Mutations at the interface of a nanobody and a HEPN domain protein

The starting design is a 112-residue nanobody modelled against a HEPN domain-containing protein from Thermocladium, which it meets with all three CDR loops and part of its framework.

Target sequence: MVRCELEYVNAVRSKIGFDVPPIEEEGTMDEENCFAYAGIYLLGDIYVVYMKDEERVCIEEASTIDEAREVAKRFVKSIC

Starting nanobody: EVQLVESGGGLVQAGGSLRLSCVASGITYFHFEYAWYRQPPGNERDWVATIVGGQTAYADSVKGRFTVSRDNAKNTLYLQMNSLEPEDTATYYCWDFFRRIWGQGTLVTVSS

This is the structural model for those sequences.
Amino acid sequence: MVRCELEYVNAVRSKIGFDVPPIEEEGTMDEENCFAYAGIYLLGDIYVVYMKDEERVCIEEASTIDEAREVAKRFVKSIC
Amino acid sequence: EVQLVESGGGLVQAGGSLRLSCVASGITYFHFEYAWYRQPPGNERDWVATIVGGQTAYADSVKGRFTVSRDNAKNTLYLQMNSLEPEDTATYYCWDFFRRIWGQGTLVTVSS
Repeated sequence: MVRCELEYVNAVRSKIGFDVPPIEEEGTMDEENCFAYAGIYLLGDIYVVYMKDEERVCIEEASTIDEAREVAKRFVKSIC
Repeated sequence: EVQLVESGGGLVQAGGSLRLSCVASGITYFHFEYAWYRQPPGNERDWVATIVGGQTAYADSVKGRFTVSRDNAKNTLYLQMNSLEPEDTATYYCWDFFRRIWGQGTLVTVSS
């Protein structure tokens, strides 16, 4: 389930830690007209897919790494 | 290469105000997710405020006193700090969530 409320996103990020790198990431960091990024984080025994474009930041939880990868790929593809 | 440079810190009396600036250089897009953090002496960095798109969020300790804003034409992020308290004393950093880079920091000292 995708959540894009900034207070919710910040609460999840605080649990992960601000300097913790993603275990996997997808998308572009430097393209001028198509910014779409997804990072996968581990929080306890769940995966957190952190997704962003130029306008918003969203989170979706996944129970397996394969599910998280599909969420990340689908997000980036839907924008680019 | 991308750099963030904070400025505007200094010594101020309790109840006073300061406006911090964070200038981003070497980037084409400044619209993404940026935040202010602060590190009190001898403590960990704490989140202060976040801005992404037209949305803002604040830590409870600064709500109503601090305002984050930006000027995309100048690639500059601002933090307006009002009603400053001695507990606001810290080095203030801006953070680019997309590129995972920090600025060098600007020291704010609030005296009683």

Numbering is sequential along each chain, not by an antibody scheme. CDR1 lies against target F35, CDR2 against target L6, and CDR3 against target R13, M29 and K52, while framework residues cover target F18 and N10. All structures and binding changes described here are computational predictions, not experimental observations.

The candidate F32L/F98K ranks worse than the starting design. Both phenylalanines rested on target F35, and F98 also on target M29, Y37 and K52. The mutant cannot be placed reliably, so lost aromatic packing and repulsion from target K52 are only possible explanations.

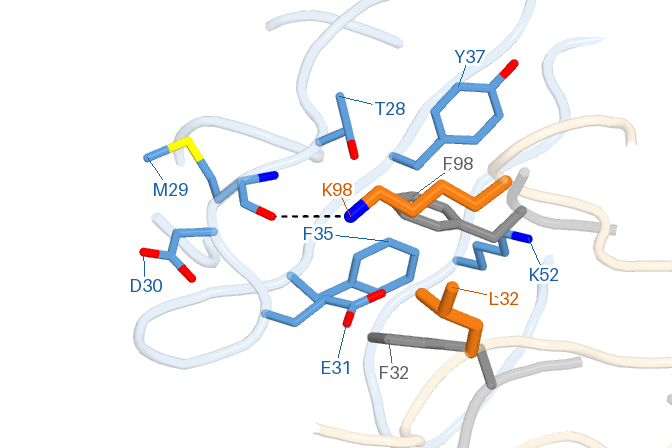
F32L/F98K near target M29, F35 and K52, with old side chains gray, new ones orange and target residues blue. Only one of the repeated predictions is pictured each time, with dashes for its possible hydrogen bonds; a bond that most other predictions lack is treated as absent in the text.

F97Y/F98D is predicted to boost binding and becomes the current lead. Binder Y97 still leans on target R13, though the backbone hydrogen bond to target K52 is lost. Binder D98 trades broad aromatic packing for a salt bridge with that lysine, suggesting that an acid suits this site.

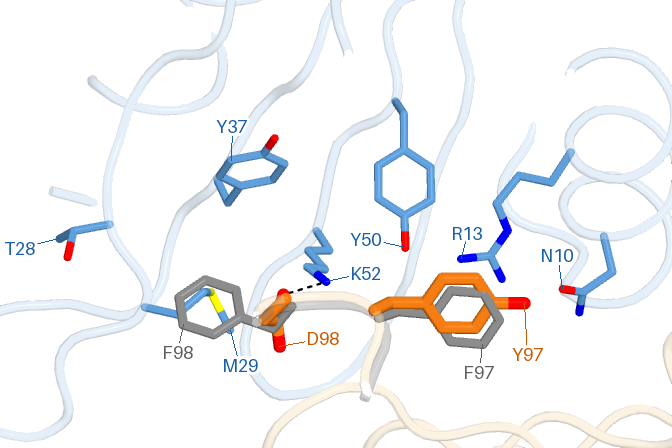
F97Y/F98D near target R13, Y50 and K52.

F32W/V52Y is predicted to be neutral and is not kept. Binder Y52 reaches target K52, E55, R56 and V57 and hydrogen bonds to the D53 backbone. Binder W32 finds no stable partner where phenylalanine met target M29, so a gain and a loss may cancel.

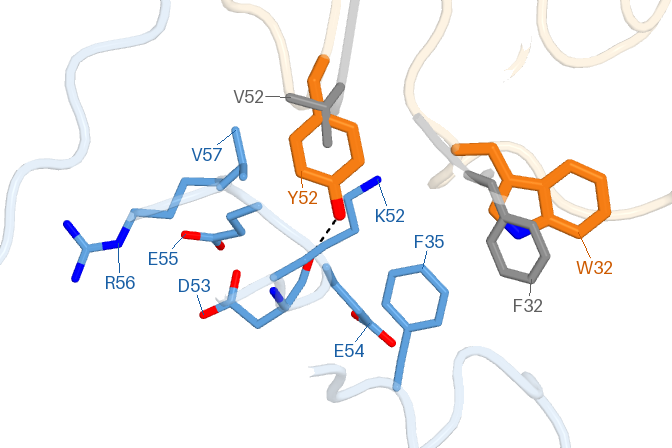
F32W/V52Y near target F35, D53 and R56.

The predicted effect of T28Y/T50I is negative. Binder T28 only grazed target E31, and tyrosine makes no lasting contact there. Binder I50 touches target L6 just as threonine did, so the contacts leave the decline unexplained.

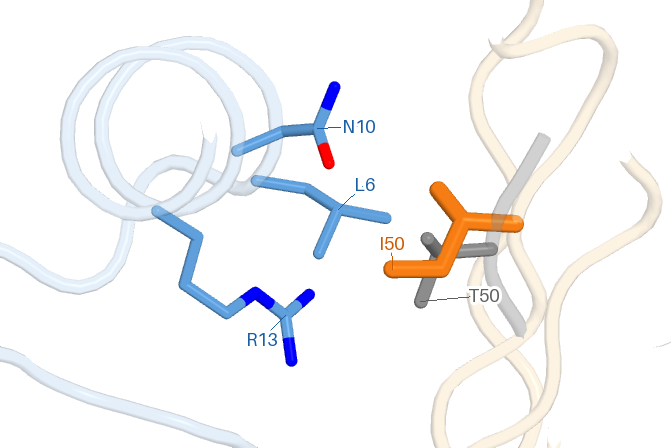
T50I near target L6, N10 and R13.

E33L/V52Y ranks far better and becomes the current lead. Binder E33 formed salt bridges with target R13 and K52 and a hydrogen bond with target Y50; leucine instead packs against that ring. Binder Y52 extends across target K52, R56 and V57 and bonds to the D53 backbone, which a valine side chain cannot do. The pose shifts, bringing binder H31 onto target F35 and K52. Since V52Y gave no net gain alongside F32W, the benefit may come from L33 or from the pairing.

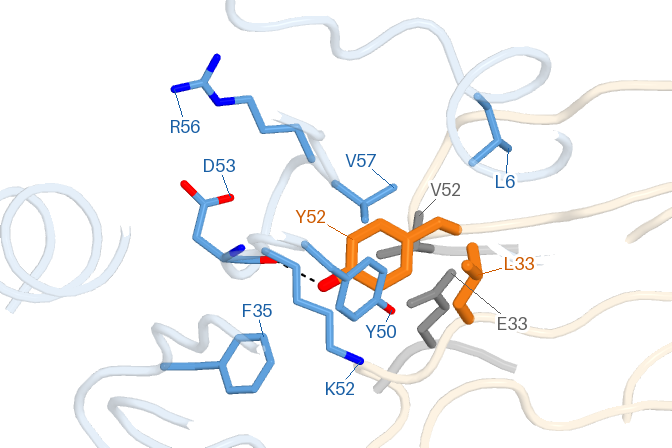
E33L/V52Y near target Y50, K52, D53 and V57.

Y29T/D98N is predicted to be strongly deleterious, and no dependable complex emerges. Binder Y29 had no steady partner, whereas D98 paired with target R13 and K52 and hydrogen bonded to target Y50. Removing its charge is the likelier cause.

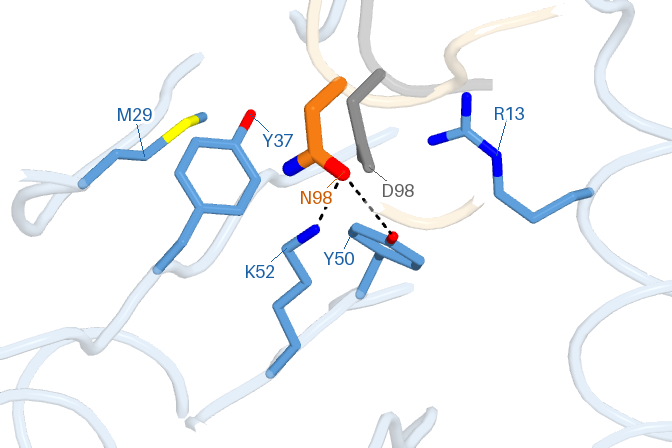
D98N near target R13, Y50 and K52.

By the model, W95I/Y97Q is much less likely to bind. Binder I95 still meets target F18, but with a smaller side chain. Binder Q97 keeps the backbone hydrogen bond to target R13 while losing tyrosine's packing on target N10 and R13 and its bond to N10. Either missing ring could matter.

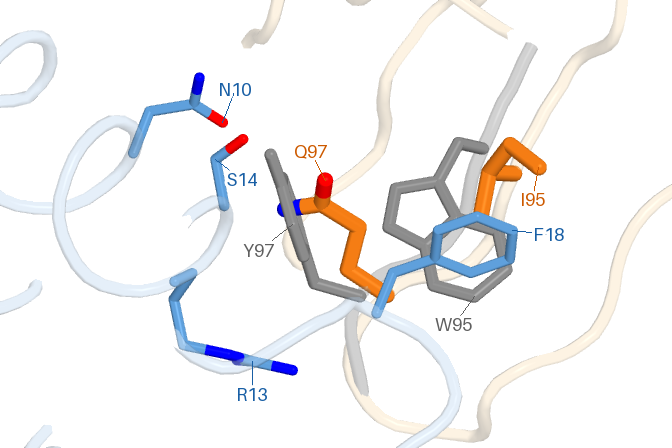
W95I/Y97Q near target N10, R13 and F18.

L33Y/Y97F ranks far worse. Binder Y33 adds contacts with target L6 and V57, but F97, lacking the hydroxyl, loses the hydrogen bond to target N10 and only brushes the surface. Binder H31, F32 and D98 also lose contacts, perhaps because the bulkier Y33 displaces its neighbors.

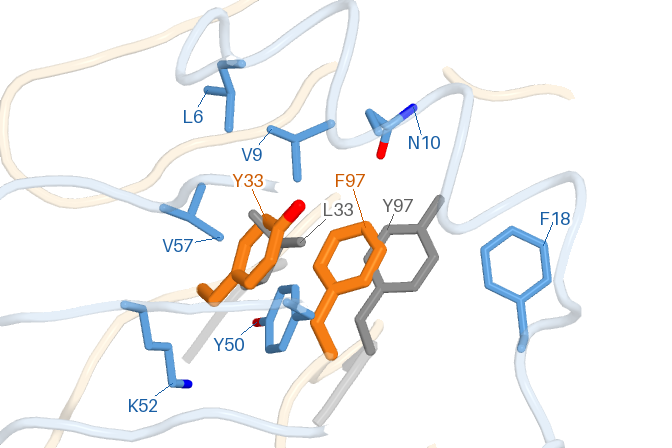
L33Y/Y97F near target L6, N10, Y50 and V57.

Y97M/R100K is predicted to diminish binding sharply. Binder M97 holds target R13 but releases N10. Binder R100 lay along target D19 and P21, whereas lysine meets D19 and V20 and brings its positive charge near target R13, where repulsion may add to the cost.

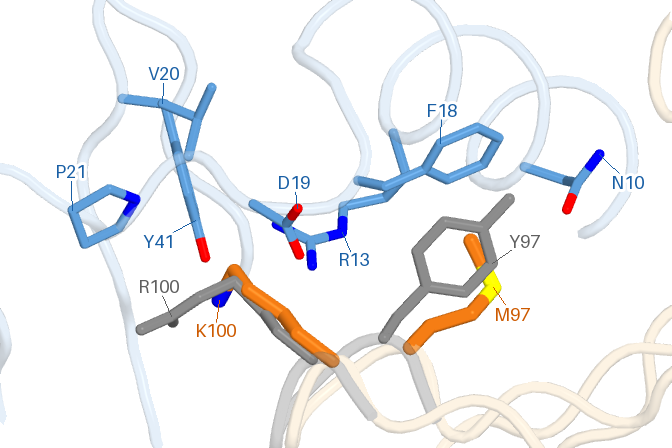
Y97M/R100K near target N10, R13 and D19.

For Y52K/D98N, the predicted effect is strongly negative, with no reliable placement. The binder gives up both the Y52 ring and the D98 salt bridges. Its new lysine might also be repelled by target K52 and R56.

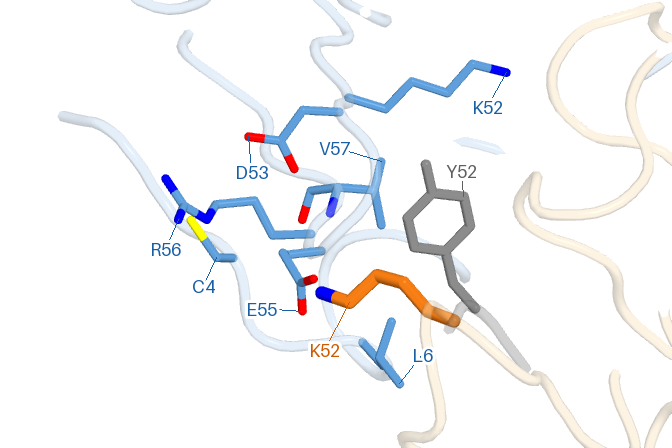
Y52K near target K52, D53 and R56.

A57L/W95S ranks far below the current lead. Binder L57 adds target N10 to alanine's contacts with L6 and E7, but binder W47 loses its hydrogen bond to N10. Binder S95 still touches target F18 while framework Y37 no longer does, suggesting poorer cover for this hydrophobic residue.

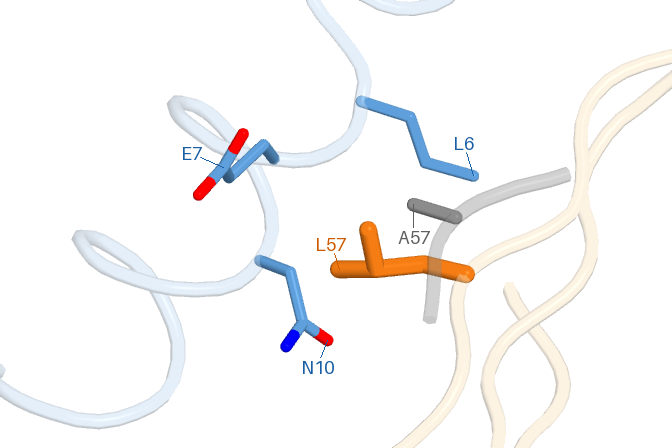
A57L near target L6, E7 and N10.

A large loss of binding is predicted for L33P/R100L, whose position on the target is uncertain. Binder L33 had rested on target Y50, and R100 on target D19 and P21. Proline may distort CDR1, and leucine may suit the acidic loop less well than arginine.

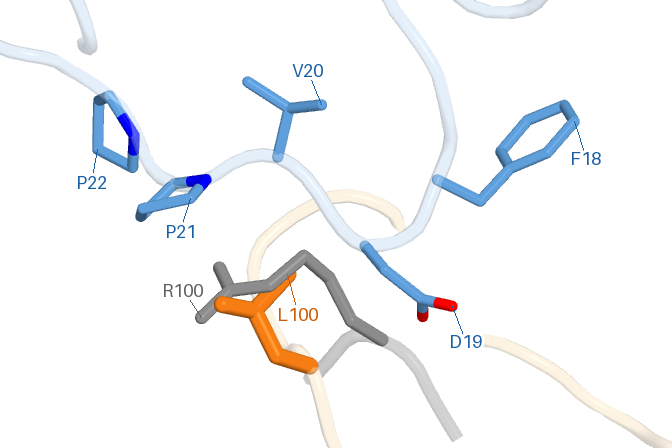
R100L near target D19, V20 and P21.

H31N/F32G is predicted to be beneficial and becomes the current lead. Binder N31 retains histidine's contacts with target F35 and K52, leaves E54, and adds hydrogen bonds to target E31 and the M29 backbone. Binder G32 scarcely reaches the target, while Y29 gains a hydrogen bond to target D30. Smaller residues may let CDR1 settle against this acidic loop, though neither mutation is tested alone.

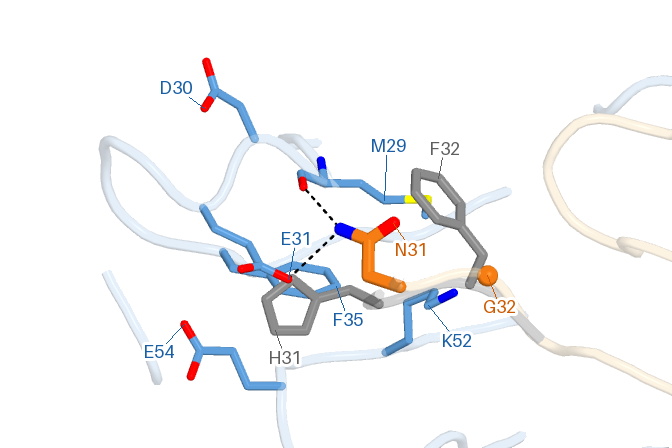
H31N/F32G near target M29, D30, E31 and F35.

Y52L/D98N is far less likely to bind, by the model, and yields no trustworthy pose. Leucine cannot reproduce tyrosine's hydrogen bond to the target D53 backbone, and asparagine cannot form the salt bridge with target K52. Both losses may contribute.

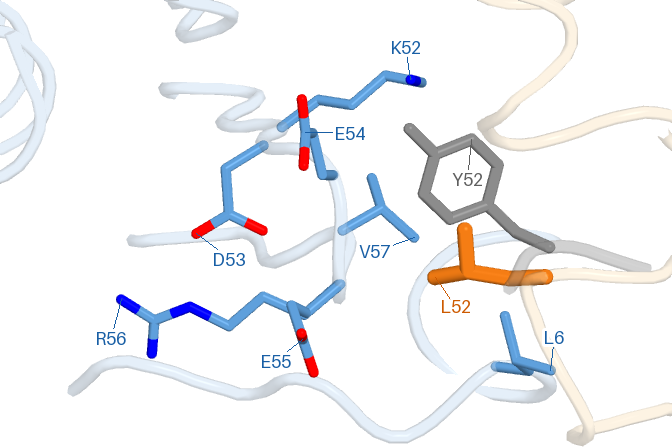
Y52L near target D53, R56 and V57.

N31R/Y52V ranks far worse. Binder R31 gains a salt bridge with target E54 but forfeits asparagine's hydrogen bonds, and binder Y29 leaves target D30 and E31. Binder V52 touches target L6 but loses K52, D53 and E55. The new charge pair apparently cannot compensate.

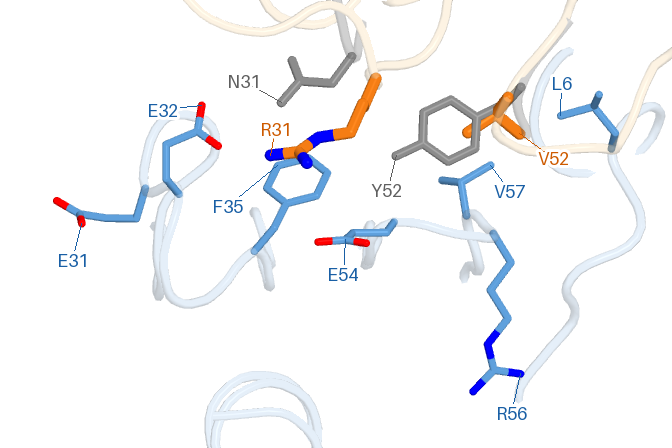
N31R/Y52V near target E31, F35, E54 and R56.

Y29R/T50N is predicted to diminish binding. Binder N50 preserves threonine's contacts with target L6 and N10. Binder R29 leaves target D30 to bond with the E31 backbone and E54, while binder N31 loses its hydrogen bond to target E31. This rearrangement may be the cost, although new contacts also form.

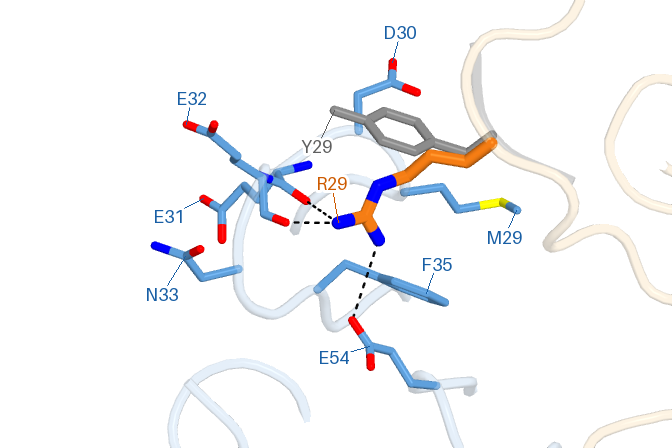
Y29R near target D30, E31 and E54.

Y29F/Y52E has a strongly negative predicted effect, and the complex is not modelled with confidence. Phenylalanine lacks the hydroxyl that probably bonded to target D30. Glutamate at binder position 52 seems a poor substitute for the ring, despite the basic target residues nearby.

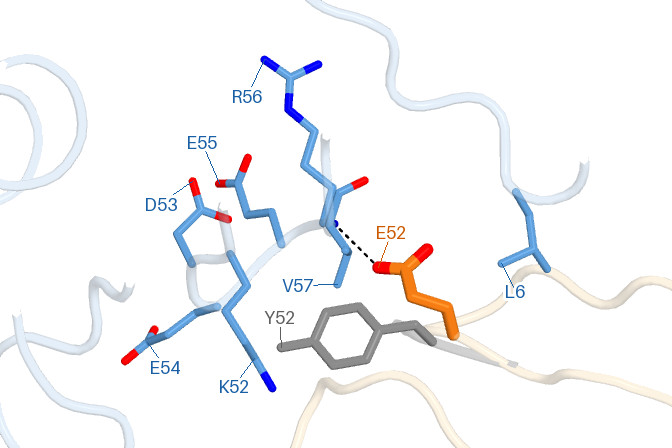
Y52E near target K52, D53 and R56.

The best design overall carries H31N/F32G/E33L/V52Y/F97Y/F98D. It ranks far better than the starting design, and its interface is predicted with confidence.

Final nanobody: EVQLVESGGGLVQAGGSLRLSCVASGITYFNGLYAWYRQPPGNERDWVATIYGGQTAYADSVKGRFTVSRDNAKNTLYLQMNSLEPEDTATYYCWDYDRRIWGQGTLVTVSS

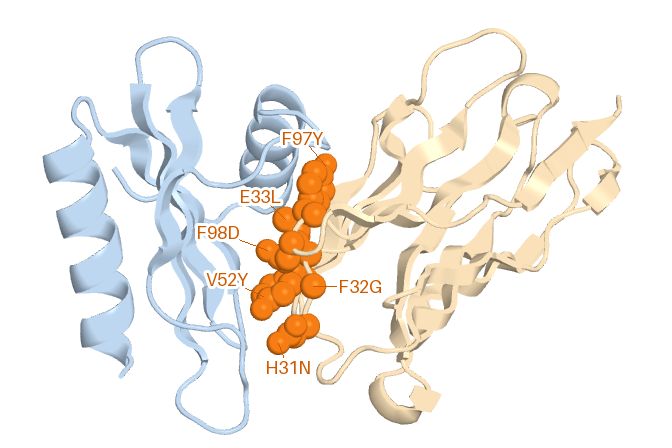
The final complex, with the target pale blue, the binder pale orange and side chains that differ from the start as orange spheres.

For this target, the predictions favor side chains that combine packing with polar bonds, although every mutation was paired and individual roles are inferred. The binder's main anchors appear to be tyrosine at 52, spanning target K52 to V57; tyrosine at 97, against target N10 and R13; and aspartate at 98, engaging target Y50 and K52. In CDR1, they favor leucine at 33 on target Y50, with Y29 and N31 bonding to the target's M29 to E31 loop beside a small G32. Binder Y37, W95 and W102 provide aromatic cover for target F18, W47 and T50 hold target N10, and R100 lies along target D19 and P21. The predictions argue against neutralizing D98, replacing either anchor tyrosine, shrinking W95, putting proline or tyrosine at 33, and trading CDR1 hydrogen bonds for an arginine salt bridge to target E54.